# Editing a minibinder against dynein light chain

The target is dynein light chain from Mesangiospermae.

Target sequence: MLEGKAMVEDTDMPAKMQAQAMAAASRALDRFDVLDCRSIAAHIKKEFDTIHGPGWQCVVGSSFGCYFTHSKGSFIYFRLESLRFLIFKGAAA

Starting binder sequence: LSKFKNIEEFNLVALVQGEGGVDDLYAILQSKKEPEESWFFEIPEPSEKIKDIMIRFNGEEPPSQEEIEEAHEEINDEILEIAKEALEEEEEEQ

The two are predicted to dock like this:
């Protein structure tokens, strides 16, 4: 049974950071309604900005495409429950 | 978060496509000076250039980071102008 486990689709993050991303998503789903994708995304972004420094972005939805520019080692795309999550650090300014 | 900061200090970092395809597009802008600041907004009437980029990116092979960077640079000024208009419309609807 894979209940509550994320399924990583693609990433260049180190394993520890991948675990942190999936844990952040789990915490957000415990706090927000699954239909409130904007609040879920904002919560995850804020956690990552706090832990890993500024510049993180998060996209959450049941179905979306995204073409983004990111720092090396900074993106993960995964599924958890009915949602897909993209977390990345935007290209440095 | 101030909606009326100098939008020219932002860069396009992502194009997002919802379930409506190329008619359901969003942009993410990130501040150059304060990277924790970002703006996510819907593109109400994407130009043919923006749509053509998305159609190409949705093709058989995923684009490289370089191809994405080049496309973002190509449309950055247009996206910033759209963002300015969206902010002005929100202000007027108060």
């Amino acid at each position: 049974m894979l209940e509550g486990k994320a399924m990583v689709e693609d990433t260049d993050m180190p394993a520890k950071m991948q675990a942190q991303a999936m844990a952040a998503a789990s915490r957000a789903l415990d706090r927000f309604d699954v239909l409130d994708c904007r609040s879920i995304a904002a919560h995850i972004k804020k956690e990552f900005d706090t832990i890993h420094g500024p510049g993180w972005q998060c996209v959450v939805g049941s179905s979306f495409g995204c073409y983004f520019t990111h720092s090396k080692g900074s993106f993960i795309y995964f599924r958890l429950e009915s949602l897909r999550f993209l977390i990345f650090k935007g290209a440095a300014a | 978060l101030s909606k009326f900061k100098n939008i020219e200090e932002f860069n396009l970092v992502a194009l997002v496509q919802g379930e409506g395809g190329v008619d359901d597009l969003y942009a993410i802008l990130q501040s150059k000076k304060e990277p924790e600041e970002s703006w996510f907004f819907e593109i109400p009437e994407p130009s043919e250039k923006i749509k053509d980029i998305m159609i190409r990116f949705n093709g058989e092979e995923p684009p490289s980071q370089e191809e994405i960077e080049e496309a973002h640079e190509e449309i950055n000024d247009e996206i910033l102008e759209i963002a300015k208009e969206a902010l002005e419309e929100e202000e007027e609807e108060q």

All structures and all effects of edits are inferred from computed predictions, not measured.

## The binder's third helix and its strands

Q: Before H72F goes on the order sheet, is it predicted to hurt binding?

A: No, it is predicted to help. Binder His72, in the third helix, hydrogen-bonds to the backbone of target Tyr67. Phenylalanine gives up that bond and rests against target Phe68 and Thr69, which suggests that this patch suits a nonpolar ring. The gain comes even though binder Glu19 loses its hydrogen bond to target Ser62 and binder Ile68 leaves target Tyr67. This design becomes the incumbent, the best so far and the base for further edits.

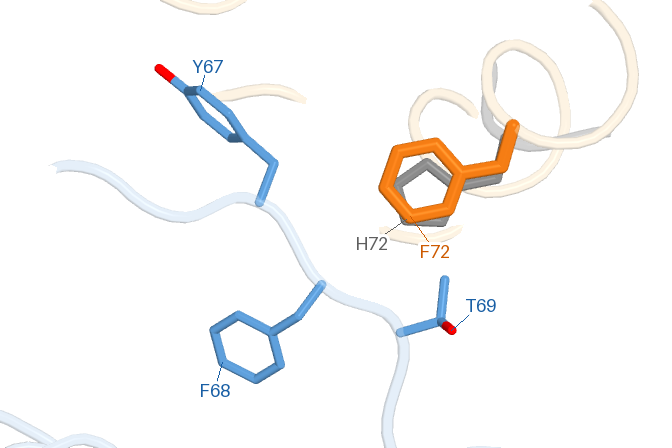
H72F beside target Tyr67, Phe68 and Thr69, with the old side chain gray, the new one orange and target residues blue. The close-ups each come from a single predicted structure, whose polar contacts are dashed; only those that persist from model to model count as bonds in the text.

Q: True or false: compared with the incumbent, F10W/L80V changes predicted binding very little.

A: True. Binder Phe10 in the first strand and Leu80 in the third helix have no lasting contact with the target, and neither do their replacements. Elsewhere, binder Gln30 shifts its hydrogen bond from target Gln57 to the backbone of target Gly55. The incumbent stays.

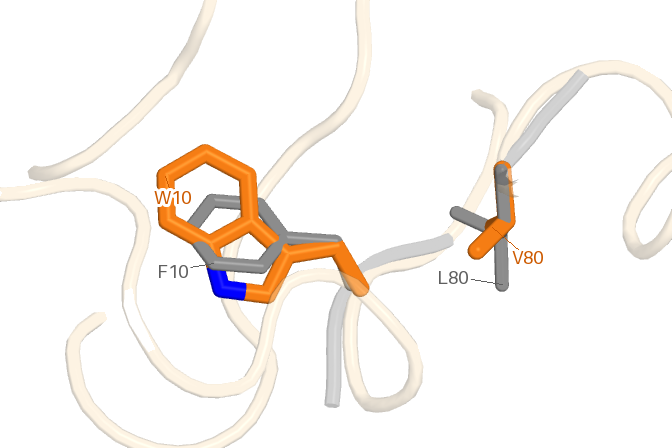
F10W/L80V, with no target residue near enough to draw.

Q: Up, down or flat: how does L15Y/S38W affect predicted binding?

A: Down, steeply. In the incumbent, binder Leu15 pairs backbone to backbone with target Tyr67, and binder Ser38, in the third strand, hydrogen-bonds to target Gln57. The edited binder cannot be placed reliably, so its contacts are unknown. Both side chains grow, making crowding plausible, but either edit could be responsible. Neither is kept.

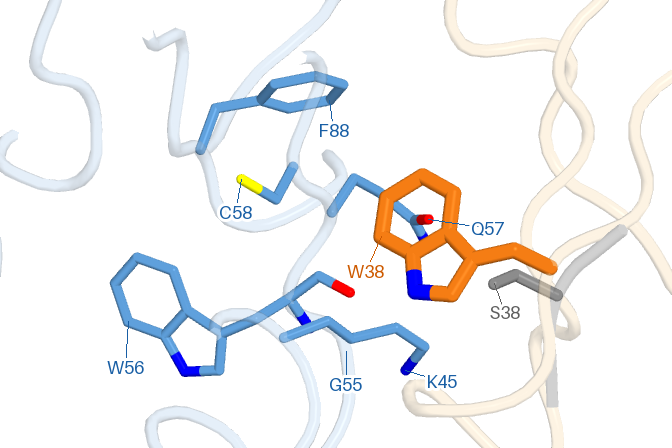
S38W laid onto the incumbent's pose, near target Lys45, Trp56, Gln57 and Phe88.

Q: Judge V16L/E19K: does modelled binding drop?

A: Yes, it drops. Binder Val16, in the first strand, sits against target Val59 and Phe64; leucine keeps the former but trades the latter for target Cys66. In the following loop, binder Glu19 leans on target Ser63, which lysine only grazes. The altered hydrophobic fit or the charge reversal could explain the loss. The incumbent stands.

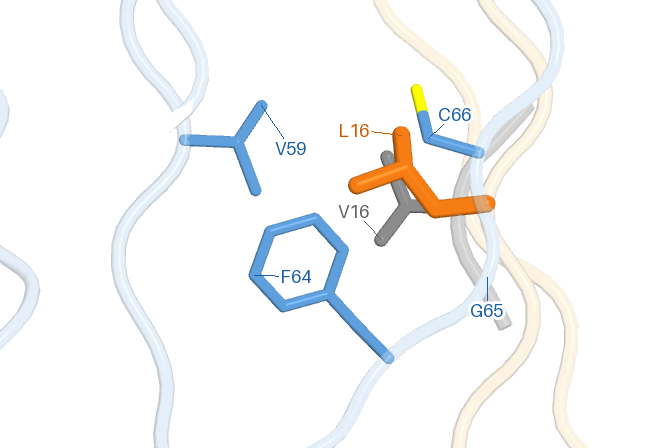
V16L among target Val59, Phe64, Gly65 and Cys66.

Q: Would one expect Q30S/F72T to bind less well than the incumbent?

A: Yes, much weaker binding is expected. Binder Gln30, in the second strand, lies against target Gly55 and hydrogen-bonds to target Gln57, which the shorter serine scarcely reaches. Binder Thr72 loses the ring's packing against target Phe68 and Thr69. The binder's Glu19 and Ile68 recover the contacts they lost with H72F, but apparently cannot offset the shortened side chains. Both edits are dropped.

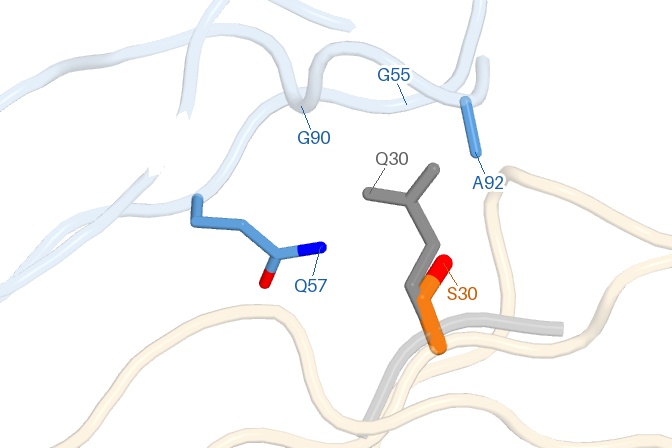
Q30S with target Gly55, Gln57, Gly90 and Ala92.

## The binder's loops and the surroundings of target Tyr67

Q: Before ordering E19A/E36T, should we expect it to hurt binding?

A: No, it is predicted to be essentially neutral. Binder Ala19 lets go of target Ser63. In another loop, binder Thr36 keeps the glutamate's backbone hydrogen bond to target Lys45 and its contact with target Pro54, and adds target Asp49. Neither glutamate side chain seems essential, although opposing effects could cancel. The incumbent is unchanged.

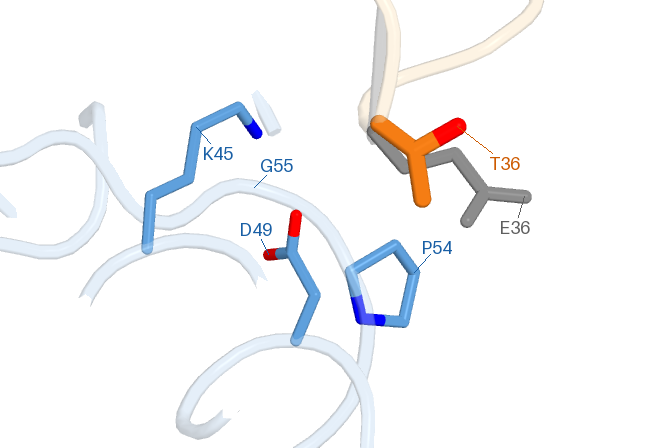
E36T near target Lys45, Asp49, Pro54 and Gly55.

Q: True or false: W39Y/F57L/E69R makes little difference to computed binding.

A: False; computed binding improves. Binder Leu57, in the second helix, retains the phenylalanine's packing and backbone hydrogen bond with target Tyr67. Binder position 39, in the third strand, still has no stable contact, and binder position 69, in the third helix, still only brushes target Thr69. However, binder Asn58, Ile68 and Phe72 now all press against target Tyr67. A closer fit around that tyrosine may explain the gain, though no single edit can be credited. All three enter the incumbent.

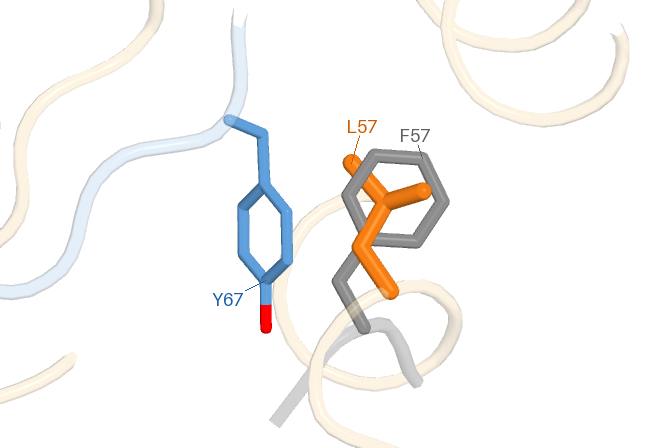
F57L beside target Tyr67.

## The binder's sheet and its outlying helix positions

Q: Up, down or flat: where does V13S take predicted binding?

A: Down, by a wide margin. Binder Val13, in the first strand, shares a backbone hydrogen bond with target Thr69, and with serine there is no trustworthy bound arrangement. Serine has the same backbone groups, so the likely cause is the loss of valine's hydrophobic, branched side chain, which favors a strand conformation. Valine stays.

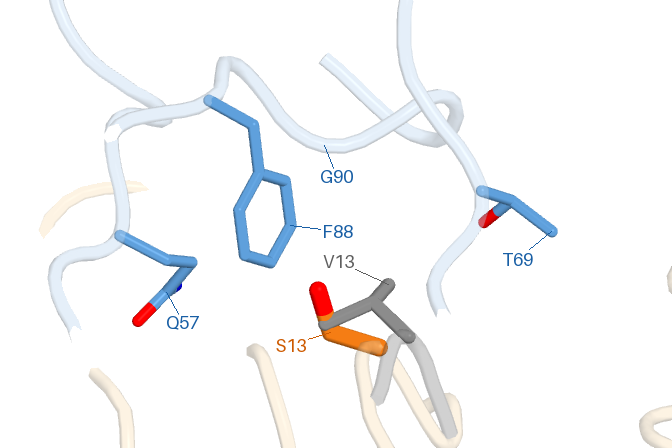
V13S with target Gln57, Thr69, Phe88 and Gly90.

Q: Judge P35Y/S38H/R69Y: does predicted binding fall?

A: Yes, it falls sharply. Binder Tyr35 meets target Pro54, as the loop's proline does. Binder His38 lies against target Lys45 and Gln57 but lacks serine's hydrogen bond to the latter. Binder Tyr69 settles on target Thr69 and Ala93, where arginine made only a glancing contact with the threonine. Added packing may be a poor exchange for a hydrogen bond and proline's rigidity. None of the edits is kept.

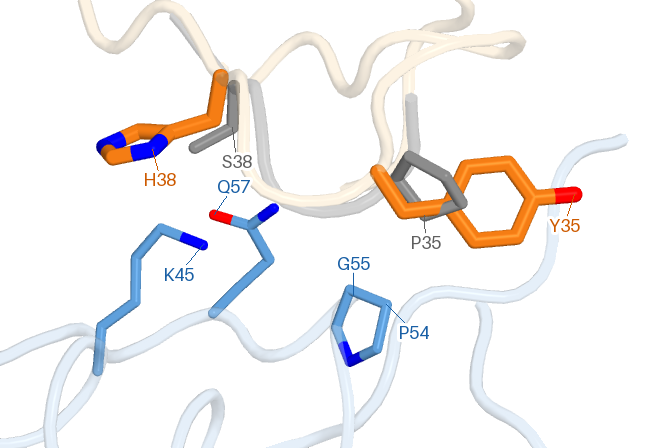
P35Y/S38H near target Lys45, Pro54, Gly55 and Gln57.

Q: Would one anticipate weaker binding from V13A/A14Q/F72I than from the incumbent?

A: Yes, far weaker binding is predicted. In the incumbent, binder Val13 pairs with target Thr69, binder Ala14 fits against target Phe68, and binder Phe72 spans target Tyr67 to Thr69. The new design has no dependable placement. Trimming the valine, enlarging the alanine or removing the ring could each disturb the fit along this target strand. The incumbent remains.

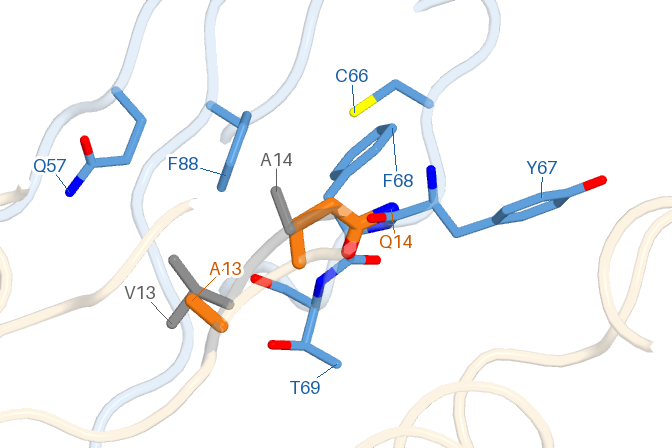
V13A/A14Q laid onto the incumbent's pose, beside target Tyr67, Phe68, Thr69 and Phe88.

Q: Before E8D/E88K goes on order, is it predicted to harm binding?

A: No, it is predicted to help. Binder Glu8 in the first helix and Glu88 in the third make no persistent target contact, nor do their replacements. One edit shortens an acidic side chain and the other reverses a charge, but the contacts do not explain the gain. Both are carried into the new incumbent.

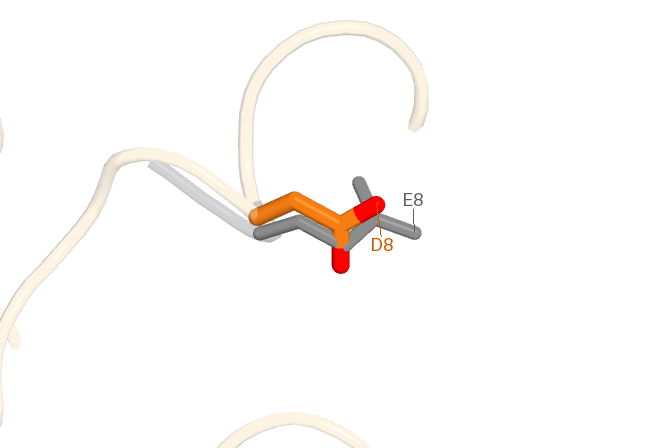
E8D, with no target residue close enough to show.

## Around target His70, Gln57 and Pro54

Q: True or false: L57V/Q65L leaves modelled binding about where it is.

A: False; modelled binding deteriorates badly. Binder Val57 still touches target Tyr67 but loses the backbone hydrogen bond. Binder Gln65, in the third helix, hydrogen-bonds to the backbone of target Phe68 and His70 and rests on that histidine, whereas leucine only lies against target Thr69. Binder Ile68 also loses contact with that threonine. Missing hydrogen bonds at either edited site may be the cost, and the design is set aside.

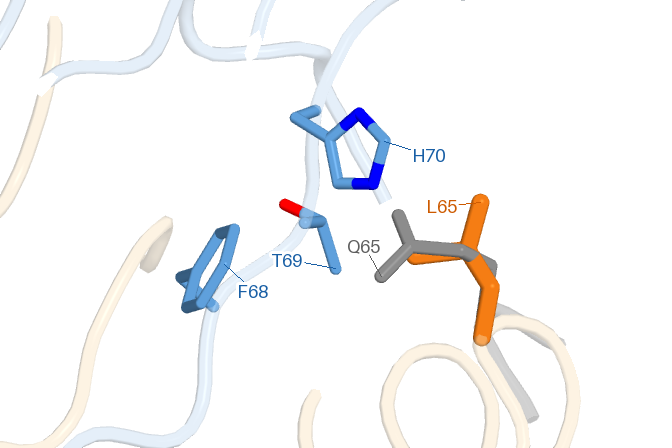
Q65L beside target Phe68, Thr69 and His70.

Q: Up, down or flat: what does G18H/Q65L do to predicted binding?

A: Down. Binder Leu65 again exchanges glutamine's hydrogen bonds for contact with target Thr69. In the loop, binder Gly18 skims target Ser63, and histidine skims target Phe64 as well. Binder Glu19 switches from packing to a backbone hydrogen bond with target Ser63. Both designs with Q65L lose ground, which points to leucine's nonpolar side chain without isolating it. The incumbent holds.

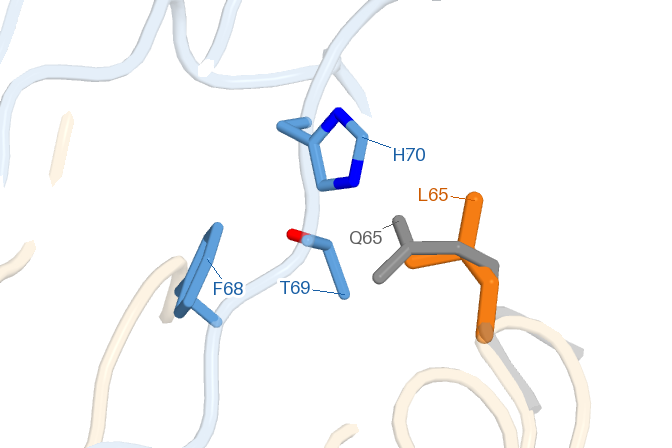
Q65L with target Phe68, Thr69 and His70.

Q: Judge V13I/Q30Y/I68L: does computed binding decline?

A: Yes, it declines greatly. Binder Ile13 preserves the backbone pairing with target Thr69 and adds contact with target Gln57, Phe88 and Ala92. Binder Tyr30 keeps target Gly55 but loses glutamine's contact with target Gly90 and its hydrogen bond to target Gln57. In the third helix, binder Leu68 holds target Tyr67 but releases target Thr69. Binder Glu36 also loses its bond to target Lys45, and binder Phe40 leaves target Arg38, suggesting that added bulk shifts the sheet. The edits are discarded.

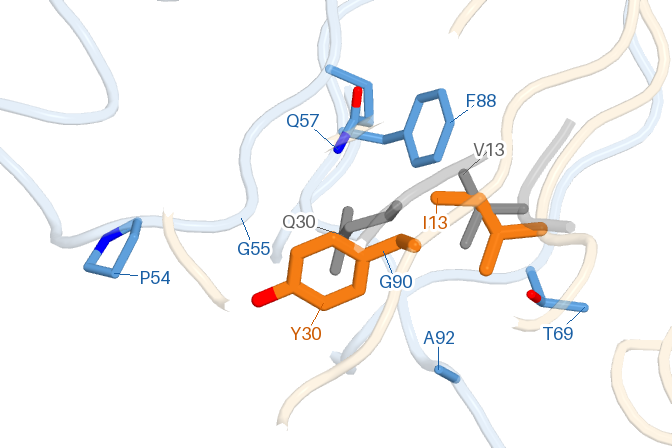
V13I/Q30Y among target Gly55, Gln57, Thr69, Phe88, Gly90 and Ala92.

Q: Would one expect L15N/Q65N/F72S to bind more weakly than the incumbent?

A: Yes, a large loss is expected. Binder Leu15, Gln65 and Phe72 all engage the target stretch from Tyr67 to His70, through backbone pairing, hydrogen bonds and ring packing respectively. With small polar residues at all three, no convincing complex emerges. Lost hydrophobic surface and a shorter reach are plausible causes, but cannot be separated. The incumbent stays.

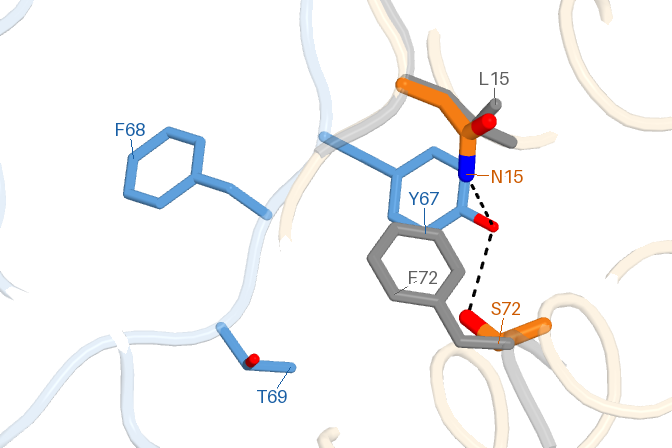
L15N/F72S near target Tyr67, Phe68 and Thr69.

Q: Before P35L joins the order sheet, is it predicted to hurt binding?

A: Yes, predicted binding suffers. Binder Pro35 and Leu35 both lie against target Pro54 and share a backbone hydrogen bond with target Gly55, so the contacts offer no explanation. Proline may help by holding the loop in shape, and it is retained.

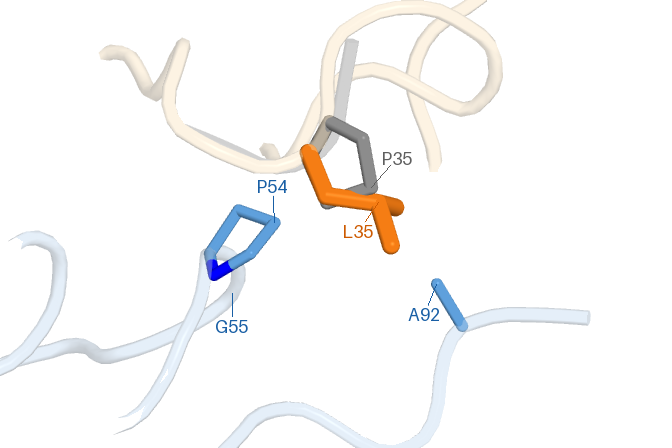
P35L beside target Pro54, Gly55 and Ala92.

Q: True or false: Q65E hardly changes predicted binding.

A: False; predicted binding weakens. Binder Glu65 hydrogen-bonds to target His70, but loses glutamine's packing there and its bonds to the backbone of target Phe68 and His70. Binder Gln30 also parts from target Gly90, and binder Ile68 from target Thr69. Glutamate has nearly glutamine's shape but is charged and cannot donate a hydrogen bond to a backbone carbonyl, so the amide probably matters. The edit is not kept.

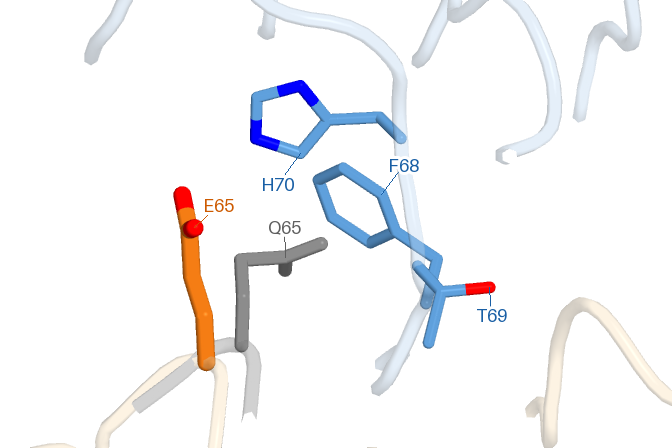
Q65E with target Phe68, Thr69 and His70.

## The whole interface

The best design carries E8D/W39Y/F57L/E69R/H72F/E88K. It is predicted to bind far better than the starting design, and its interface is modelled with confidence.

Final binder sequence: LSKFKNIDEFNLVALVQGEGGVDDLYAILQSKKEPEESYFFEIPEPSEKIKDIMIRLNGEEPPSQEEIREAFEEINDEILEIAKEALKEEEEEQ

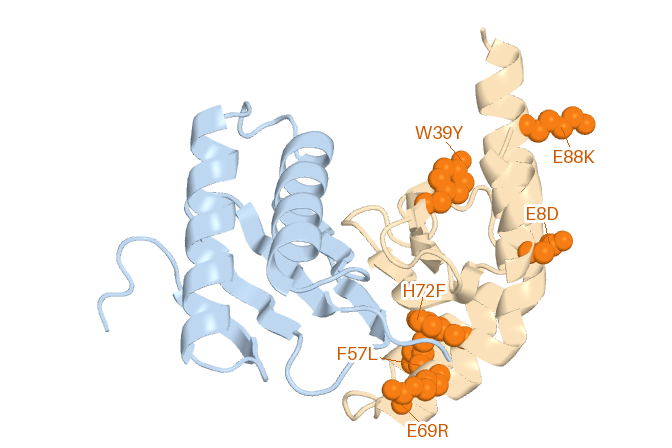
The final complex, with the target pale blue, the binder pale orange and side chains that differ from the start as orange spheres.

The predictions favor a binder strand whose Val13, Leu15 and Gln17 pair with the backbone of target Thr69, Tyr67 and Gly65. Valine is strongly preferred to serine at binder position 13. Small Ala14 and compact Val16 supply the binder's hydrophobic packing along this strand.

Around target Tyr67 to His70, they favor a nonpolar aromatic ring at binder position 72 and glutamine's neutral amide at position 65, with binder Leu57, Asn58 and Ile68 helping to enclose the tyrosine. Near target Pro54 and Gln57, they favor proline at binder position 35 and the hydrogen-bonding side chains of binder Gln30 and Ser38, although the evidence for those two comes from combined edits.

The predictions argue against trading these hydrogen bonds for bulk or replacing binder Val13 or Phe72 with small polar residues. Binder positions 10, 36 and 80 appear more tolerant, and added contact alone is no assurance of better predicted binding.